User: The starting design is a 63-residue minibinder: MELYKKGGYYYLDFEVEIEGKTFDRTMVAPADDDDFDDIDEDVLEELVDFGTFFVKLFYYVLN
Its target is a methyltransferase from Hypocreomycetidae: MIDIIYPLLSDDDTLTKDSALSKWSELLHDIFTKNGRPMDSALKYKDQLEEAGFVDVNIVKRKWPLNRWPKDPKHKQIGTWAQQNTLDALAALSLAVFTRPDGQGGLGWSKEEVEVFLTDVRKDIKNVNIHSYWPIWSVYATKPQ

A model of the two together, with the target as the first chain:
């Protein structure tokens, strides 16, 4: 089983293009893509697995909300956990990625620039009026025998 | 994996394996009277996958 994660989206435009959270997600996606570790390669996995002889190849699409914005209890629970754990990881992940030199897989930001940016990112994560989610594609296949 | 409550928080401990290496992951959520009295197995599986996503991100950043 293979799980693939895409950058953050919203279905109702509450995650605006200009928001700090949207910018954070796009910067992260661009850096990982540039470093040869794209977060959105699931679109190719089905064809690759079938070419390798796997059978019953299926893609299951899921949405992981980043806060408690969903109305249904299951996704609201996921959002509660996702908010806390994203906030807990945010500084360490962002500092590790964004402060690397430009041209060496980072943005060349100072630690101070990252911390200022993350103040706004944290506000967006906690804002339940921003209906953000991670679009998740899980790929299932059966190995031939 | 282990789900438990401590000090007003729920904790979910599990292991993640990436490229032959094992990492311990703990996910945390504030305890809430409405949402955590009965956590469905499907939700637990998605939480493990979510926590695994962050372990993979850090692994690729640091390596």
């Amino acid at each position: 089983m293979i799980d693939i994660i895409y950058p953050l989206l919203s279905d109702d435009d509450t995650l605006t293009k200009d928001s700090a959270l949207s910018k954070w997600s796009e910067l992260l996606h661009d850096i990982f893509t540039k470093n040869g570790r794209p977060m959105d390669s699931a679109l190719k996995y089905k064809d690759q697995l079938e070419e390798a002889g796997f059978v019953d190849v299926n893609i299951v699409k899921r949405k992981w909300p980043l806060n408690r914005w969903p109305k249904d209890p299951k996704h609201k629970q996921i959002g509660t956990w996702a908010q806390q754990n994203t906030l807990d990881a945010l500084a360490a992940l962002s500092l590790a990625v964004f402060t690397r030199p430009d041209g060496q897989g980072g943005l060349g930001w100072s630690k101070e620039e990252v911390e200022v940016f993350l103040t706004d990112v944290r506000k967006d994560i906690k804002n339940v009026n921003i209906h953000s989610y991670w679009p998740i594609w899980s790929v299932y296949a059966t190995k031939p025998q | 994996m282990e789900l438990y409550k401590k000090g007003g928080y729920y904790y979910l401990d599990f292991e993640v394996e990436i490229e032959g290496k094992t990492f311990d992951r703990t996910m945390v959520a504030p305890a809430d009277d409405d949402d955590f009295d009965d956590i469905d197995e499907d939700v637990l599986e998605e939480l493990v996958d979510f926590g695994t996503f962050f372990v993979k991100l850090f692994y690729y950043v640091l390596n």
How does the binder sit?

Reply: All structures and binding effects here are computed predictions, not laboratory measurements. I mark target residues as such; the rest are the binder's.

Strand residues L3, Y10, L12, M27 and A29 gather around target W81, joined by L47 from the helix. That helix lays F50, F54, L57, F58 and V61 along a largely nonpolar surface, while an acidic loop meets target R68. This design is our first reference, the best so far against which a variant is judged.

User: Take A29→F on a strand and V43→W, F53→W and F54→T in the helix. In order, the old residues touch target W81, K74, I5/M39 and T86/A89. How well does this variant bind?

Reply: Probably far less well than before. W53 reaches target W64 and W134, but T54 touches only target N85, and L3 and Y10 leave target W81. Lost nonpolar coverage may outweigh the gains.

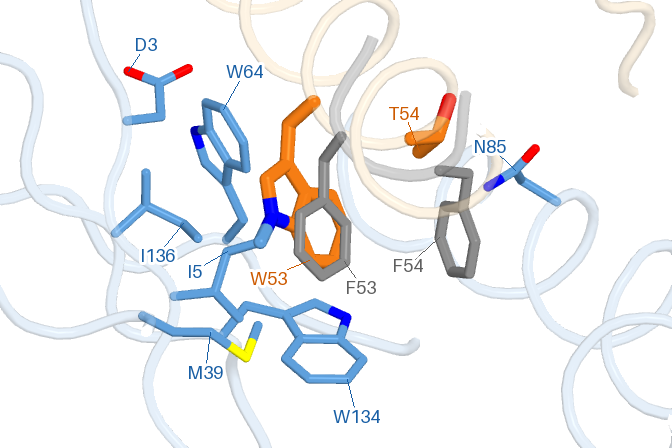
F53→W and F54→T, with old side chains gray, new ones orange, and target residues including W64, N85 and W134 blue. Throughout, dashed lines are the polar contacts of just the one model drawn; a bond that most other predictions lack is treated as absent in the text.

User: P30 rests against target T80 and Q84, loop residue F36 grazes target Q77, and D49 touches target W64. Do P30→Y, F36→L and D49→P sacrifice binding strength?

Reply: Yes, predicted strength falls. L36 finds target T80 and P49 adds target I2, but Y30 has no stable partner. Proline may also strain the helix.

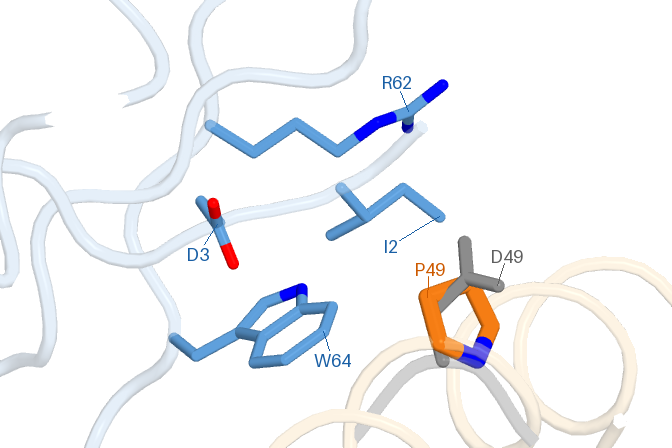
D49→P with target I2, D3, R62 and W64.

User: L3 touches target W81, P30 target Q84, and V61 target F32, A96 and V97; E46 bonds to target W64 and K74. Do L3→E, P30→I, E46→F and V61→L raise, lower or preserve binding?

Reply: They lower predicted binding sharply. E3 disengages, I30 nearly does, and L61 loses target A96. F46 still meets target W64 but cannot make glutamate's polar bonds, a plausible cost.

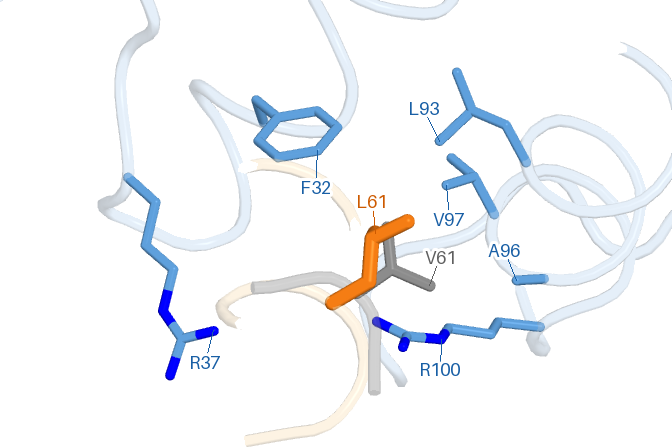
V61→L with target F32, A96, V97 and R100.

User: V28's backbone bonds to target N85, D42 grazes target K74, F53 touches target I5 and M39, and V61 target F32. Is binding impaired by V28→E, D42→E, F53→Y and V61→F?

Reply: No, it's predicted to be roughly preserved, and the reference stays. E42 pairs with target R62 and K74, Y53 hydrogen-bonds to target Y6, and F61 retains target F32. Repulsion between E28 and target D88 may offset the gains.

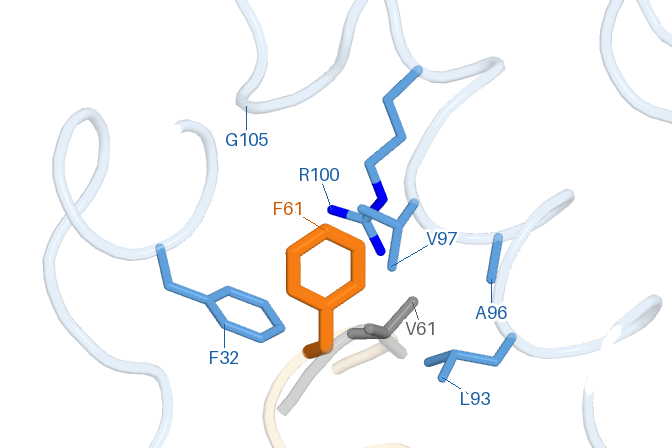
V61→F with target F32, V97 and R100.

User: On the strands, Y11 skims target W81 and V28 bonds to target N85; in the helix, F50 lies against target W64 and A82. Is Y11→R, V28→K and F50→M an affinity-enhancing, affinity-reducing or neutral combination?

Reply: Affinity-enhancing, by prediction, so all three changes enter the reference. K28 keeps the backbone bond and adds a salt bridge to target D88. M50 keeps phenylalanine's partners, and R11 remains peripheral. The new charge pair is a likely contributor, though no variant isolates it.

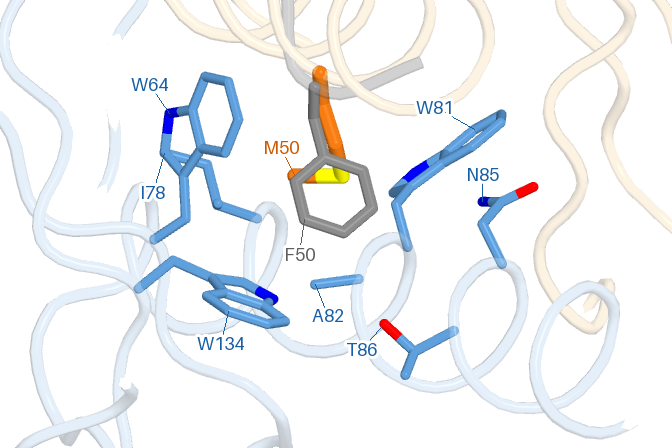
F50→M with target W64, W81 and A82.

User: K28 now holds target N85 and D88, while P30, V43 and F53 touch target Q84, K74 and W64 respectively. Give me a call on K28→F, P30→Q, V43→E and F53→M: keep, cut or indifferent?

Reply: Cut; modelled binding worsens greatly. E43 stays by target K74 and M53 adds target I4, but F28 loses both bonds and Q30 disengages, suggesting a loosened strand.

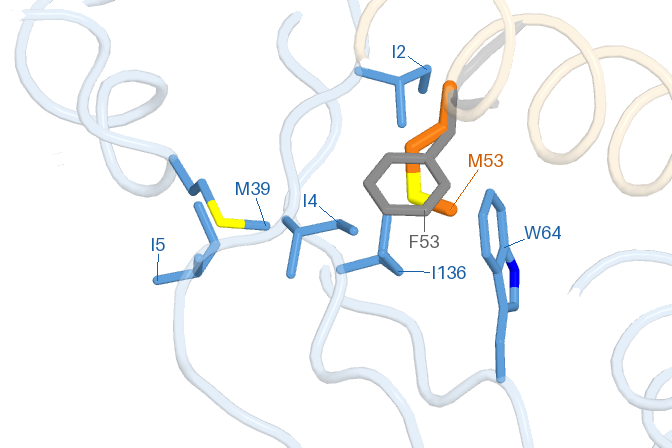
F53→M with target I4 and W64.

User: D42 pairs with target K74, M50 touches target W64 and A82, and L62 brushes target R100. After D42→E, M50→Y and L62→R, how well does it bind?

Reply: Probably less well. E42 and R62 keep similar contacts, and Y50 hydrogen-bonds to target T86. However, K28's backbone bond and the contacts of Y9 and P30 with target Q84 disappear, so tyrosine may be nudging the strands away.

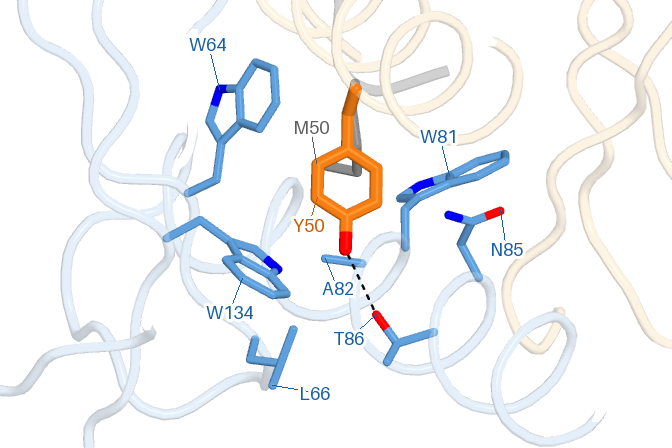
M50→Y with target W64, A82, N85, T86 and W134.

User: F36 touches target T80, L47 target W81, F54 target N85, T86 and A89, and F58 target A89, A92 and L93. Do F36→W, L47→F, F54→M and F58→W sacrifice strength?

Reply: Yes, a large loss is predicted. F47 adds target Q77 and I78, but W36 loses steady contact, M54 hardly reaches the surface, and W58 shifts from target A89 toward A96. Shape seems to matter beyond hydrophobicity.

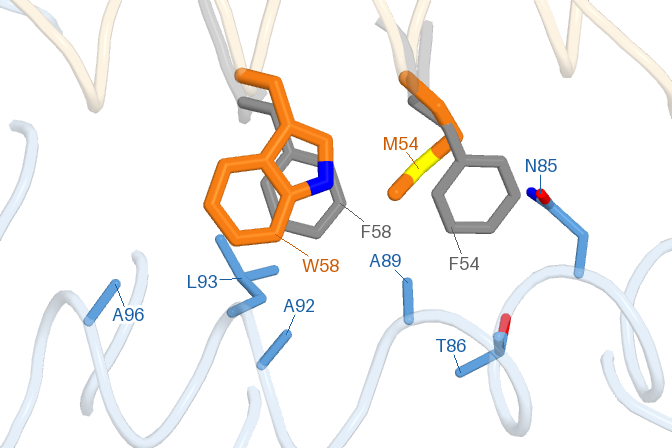
F58→W and F54→M with target N85, A89, A92, L93 and A96.

User: Strand residue R25 grazes target N85, D42 pairs with target K74, E46 bonds to target R62 and W64, and D49 touches that tryptophan. Do R25→D, D42→Q, E46→Y and D49→E raise, lower or preserve binding?

Reply: They lower computed binding greatly. D25 disengages, Q42 only hydrogen-bonds to target K74, and Y46 loses glutamate's polar bonds. E49's new salt bridge to target R62 apparently cannot compensate.

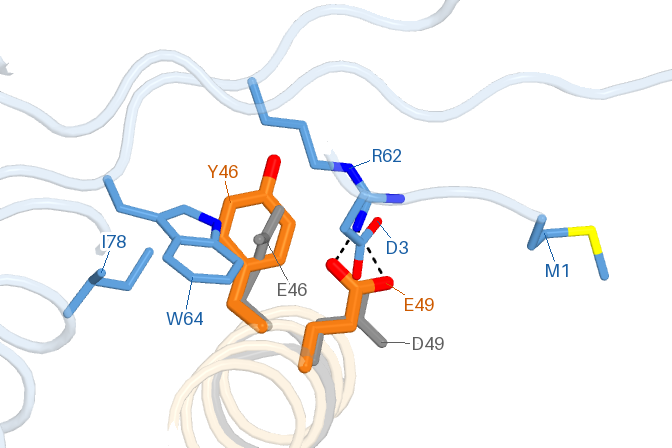
E46→Y and D49→E with target R62, W64 and I78.

User: In the loop, D35 brushes target Q77 and D40 pairs with target K74; I39, like helical L47, touches target W81. Is binding impaired by D35→A, I39→R, D40→Q and L47→A?

Reply: Yes, impairment is expected. A35 disengages, R39 moves to target P73 and Q77, and Q40 and A47 contact target W81. Target K74 loses its salt bridges to D40 and D42, which may explain the decline.

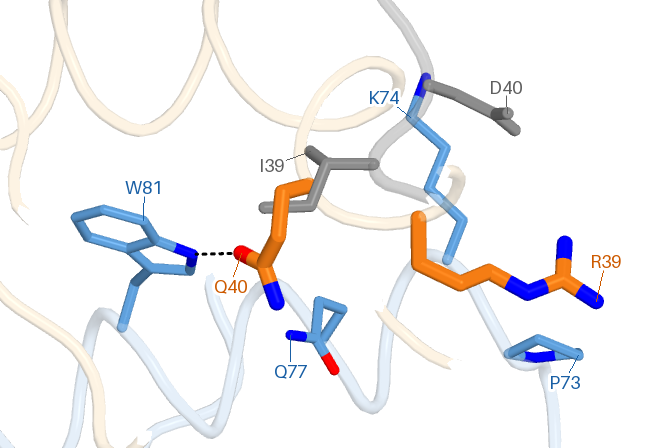
I39→R and D40→Q with target P73, K74, Q77 and W81.

User: Loop residue D33 has no stable partner, F53 touches target W64, and L57 target F32. How would you classify D33→L, F53→V and L57→I?

Reply: About neutral for predicted affinity, so the reference stands. L33 reaches target R68, V53 adds target I2 and I4, and I57 adds target L93. These added contacts don't explain the flat result.

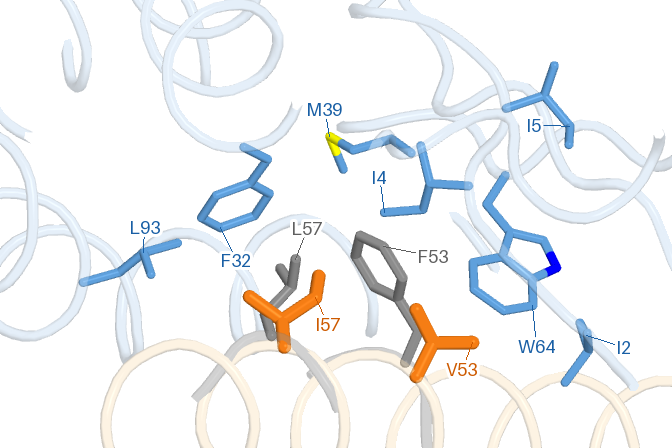
F53→V and L57→I with target I2, I4, F32, W64 and L93.

User: Y10 touches target W81, F53 target W64, and F54 and F58 share target A89. Keep, cut or indifferent on Y10→R, F53→S, F54→E and F58→Y?

Reply: Cut; predicted binding is far worse. The binder cannot be placed reliably, so its new contacts are unknown. Making these aromatic positions more polar plausibly removes too much hydrophobic surface.

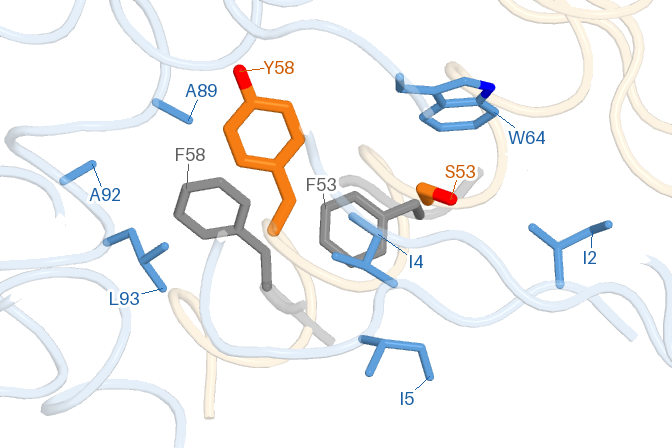
F53→S and F58→Y with target W64, A89, A92 and L93.

User: I39 touches target W81, F58 spans target A89, A92 and L93, and terminal N63 skims target R37. After I39→L, F58→L and N63→F, how well does it bind?

Reply: Probably less well than before. L39 adds target Q77 and F63 stays marginal, while L58 retains only target L93 and F54 loses target A89. Leucine may be too small for this patch.

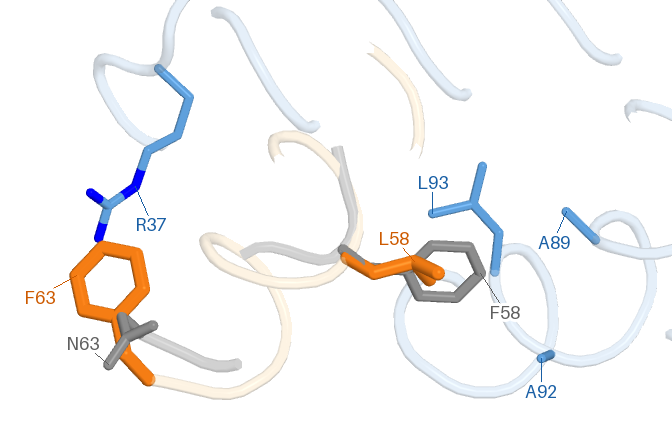
F58→L and N63→F with target R37, A89, A92 and L93.

User: P30 meets target Q84, M50 target W64 and A82, and F54 target N85, T86 and A89. Do P30→S, M50→L and F54→H sacrifice strength?

Reply: Yes, modelled strength drops. L50 keeps methionine's partners, but S30 lets go and H54 holds only target N85. Those two polar replacements are the likelier causes.

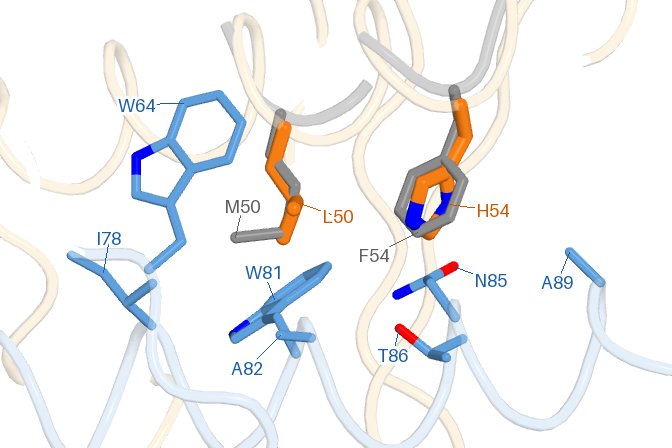
M50→L and F54→H with target W64, A82, N85, T86 and A89.

User: M27 and L47 touch target W81, D35 grazes target Q77, and D42 pairs with target K74. Do M27→Q, D35→W, D42→Y and L47→M raise, lower or preserve binding?

Reply: They are predicted to lower it steeply. Q27 and M47 keep their partners and W35 engages target Q77, but position 42's salt bridge and K28's backbone bond vanish. Burying polar glutamine against target W81 may also cost.

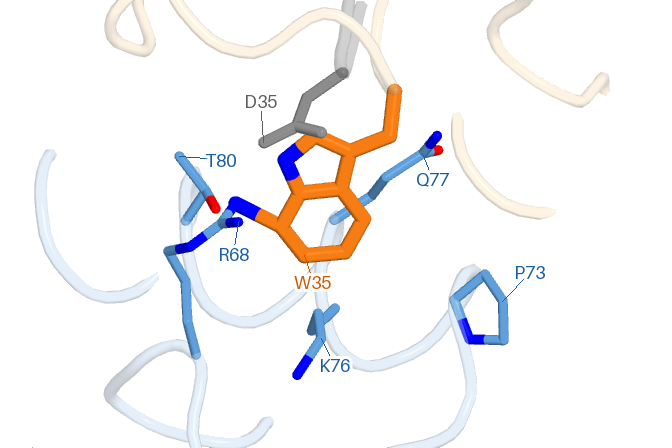
D35→W with target R68, Q77 and T80.

User: D33 lacks a steady partner, E46 bonds to target R62 and W64, K56 brushes the target's N-terminus, and L57 touches target F32. Is binding impaired by D33→L, E46→D, K56→R and L57→I?

Reply: Not at all; predicted binding is enhanced, and this becomes the reference. The shorter D46 keeps both bonds and nestles against target W64. L33 meets target R68 and T80, I57 adds target L93, and R56 stays peripheral. D33→L and L57→I were neutral alongside F53→V, so the difference may lie in D46, R56 or retaining F53.

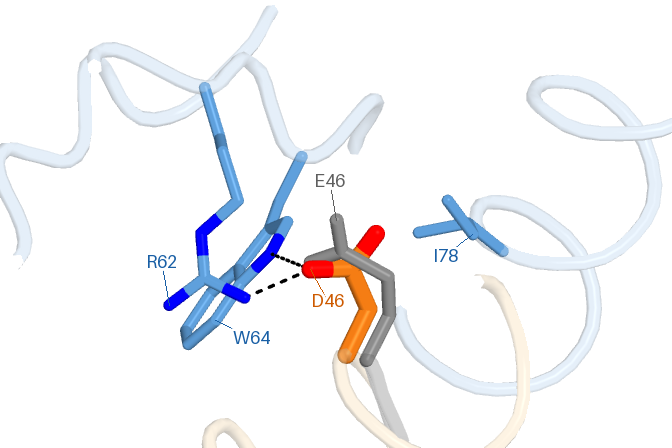
E46→D with target R62, W64 and I78.

User: K28 bonds to target N85 and D88, V43 touches target K74, and F53 now has no lasting contact. What is your call on K28→I, V43→D and F53→G?

Reply: Cut; computed binding is much worse. I28 touches target Q84 but loses both bonds, and D43 only skims the surface. G53 has no steady partner either, though glycine could destabilize the helix.

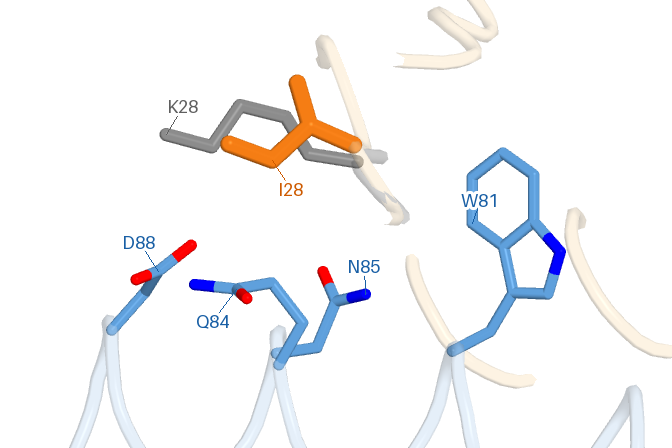
K28→I with target Q84, N85 and D88.

User: R11 grazes target W81, D42 and D46 pair with target K74 and R62 respectively, and F53 is unengaged. Classify R11→W, D42→Y, D46→L and F53→I.

Reply: Affinity-reducing, by prediction. W11 remains marginal and I53 gains target I2, D3, I4 and W64, but Y42 and L46 cannot form salt bridges, and K28's backbone bond goes. The polar losses probably outweigh the added packing.

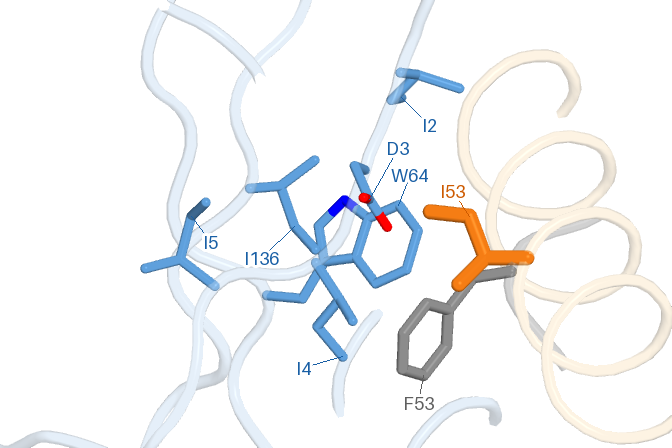
F53→I with target I2, D3, I4 and W64.

User: Which design is best overall?

Reply: The current reference: MELYKKGGYYRLDFEVEIEGKTFDRTMKAPADLDDFDDIDEDVLEDLVDMGTFFVRIFYYVLN

It carries Y11→R, V28→K, D33→L, E46→D, F50→M, K56→R and L57→I. It is predicted to bind far better than the start, with a confidently modelled interface.

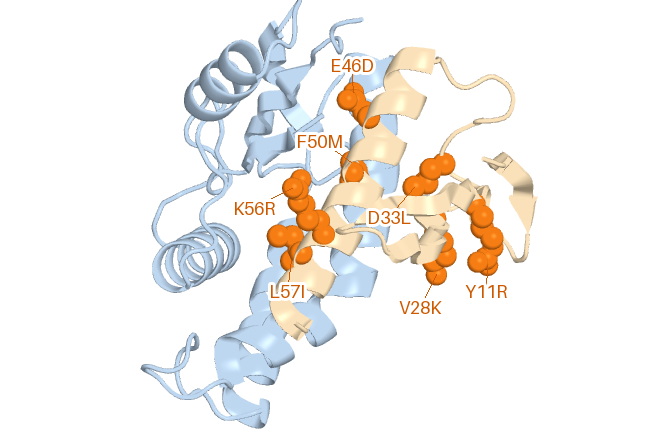
The final complex, with the target pale blue, the binder pale orange, and side chains that differ from the start as orange spheres.

User: What does this target want from a binder?

Reply: The predictions favor a largely nonpolar cradle for target W81, built from L3, Y10, L12, M27, A29, F36 and L47, with P30 against target Q84. Along the helix, they favor methionine at 50 by target W64 and A82, phenylalanines at 54 and 58 around target A89, and hydrophobic side chains at 57 and 61 by target F32.

Around that core, they favor matched charges: lysine at 28 facing target D88, its backbone bonded to target N85, and acids at 40, 42, 46 and 49 facing target K74 and R62.

They disfavor variants that replace P30, V43, L47, F54 or F58, remove the acids at 42 or 46, or trade K28 for a hydrophobic residue. Because the changes came in groups, each single-position preference remains an inference.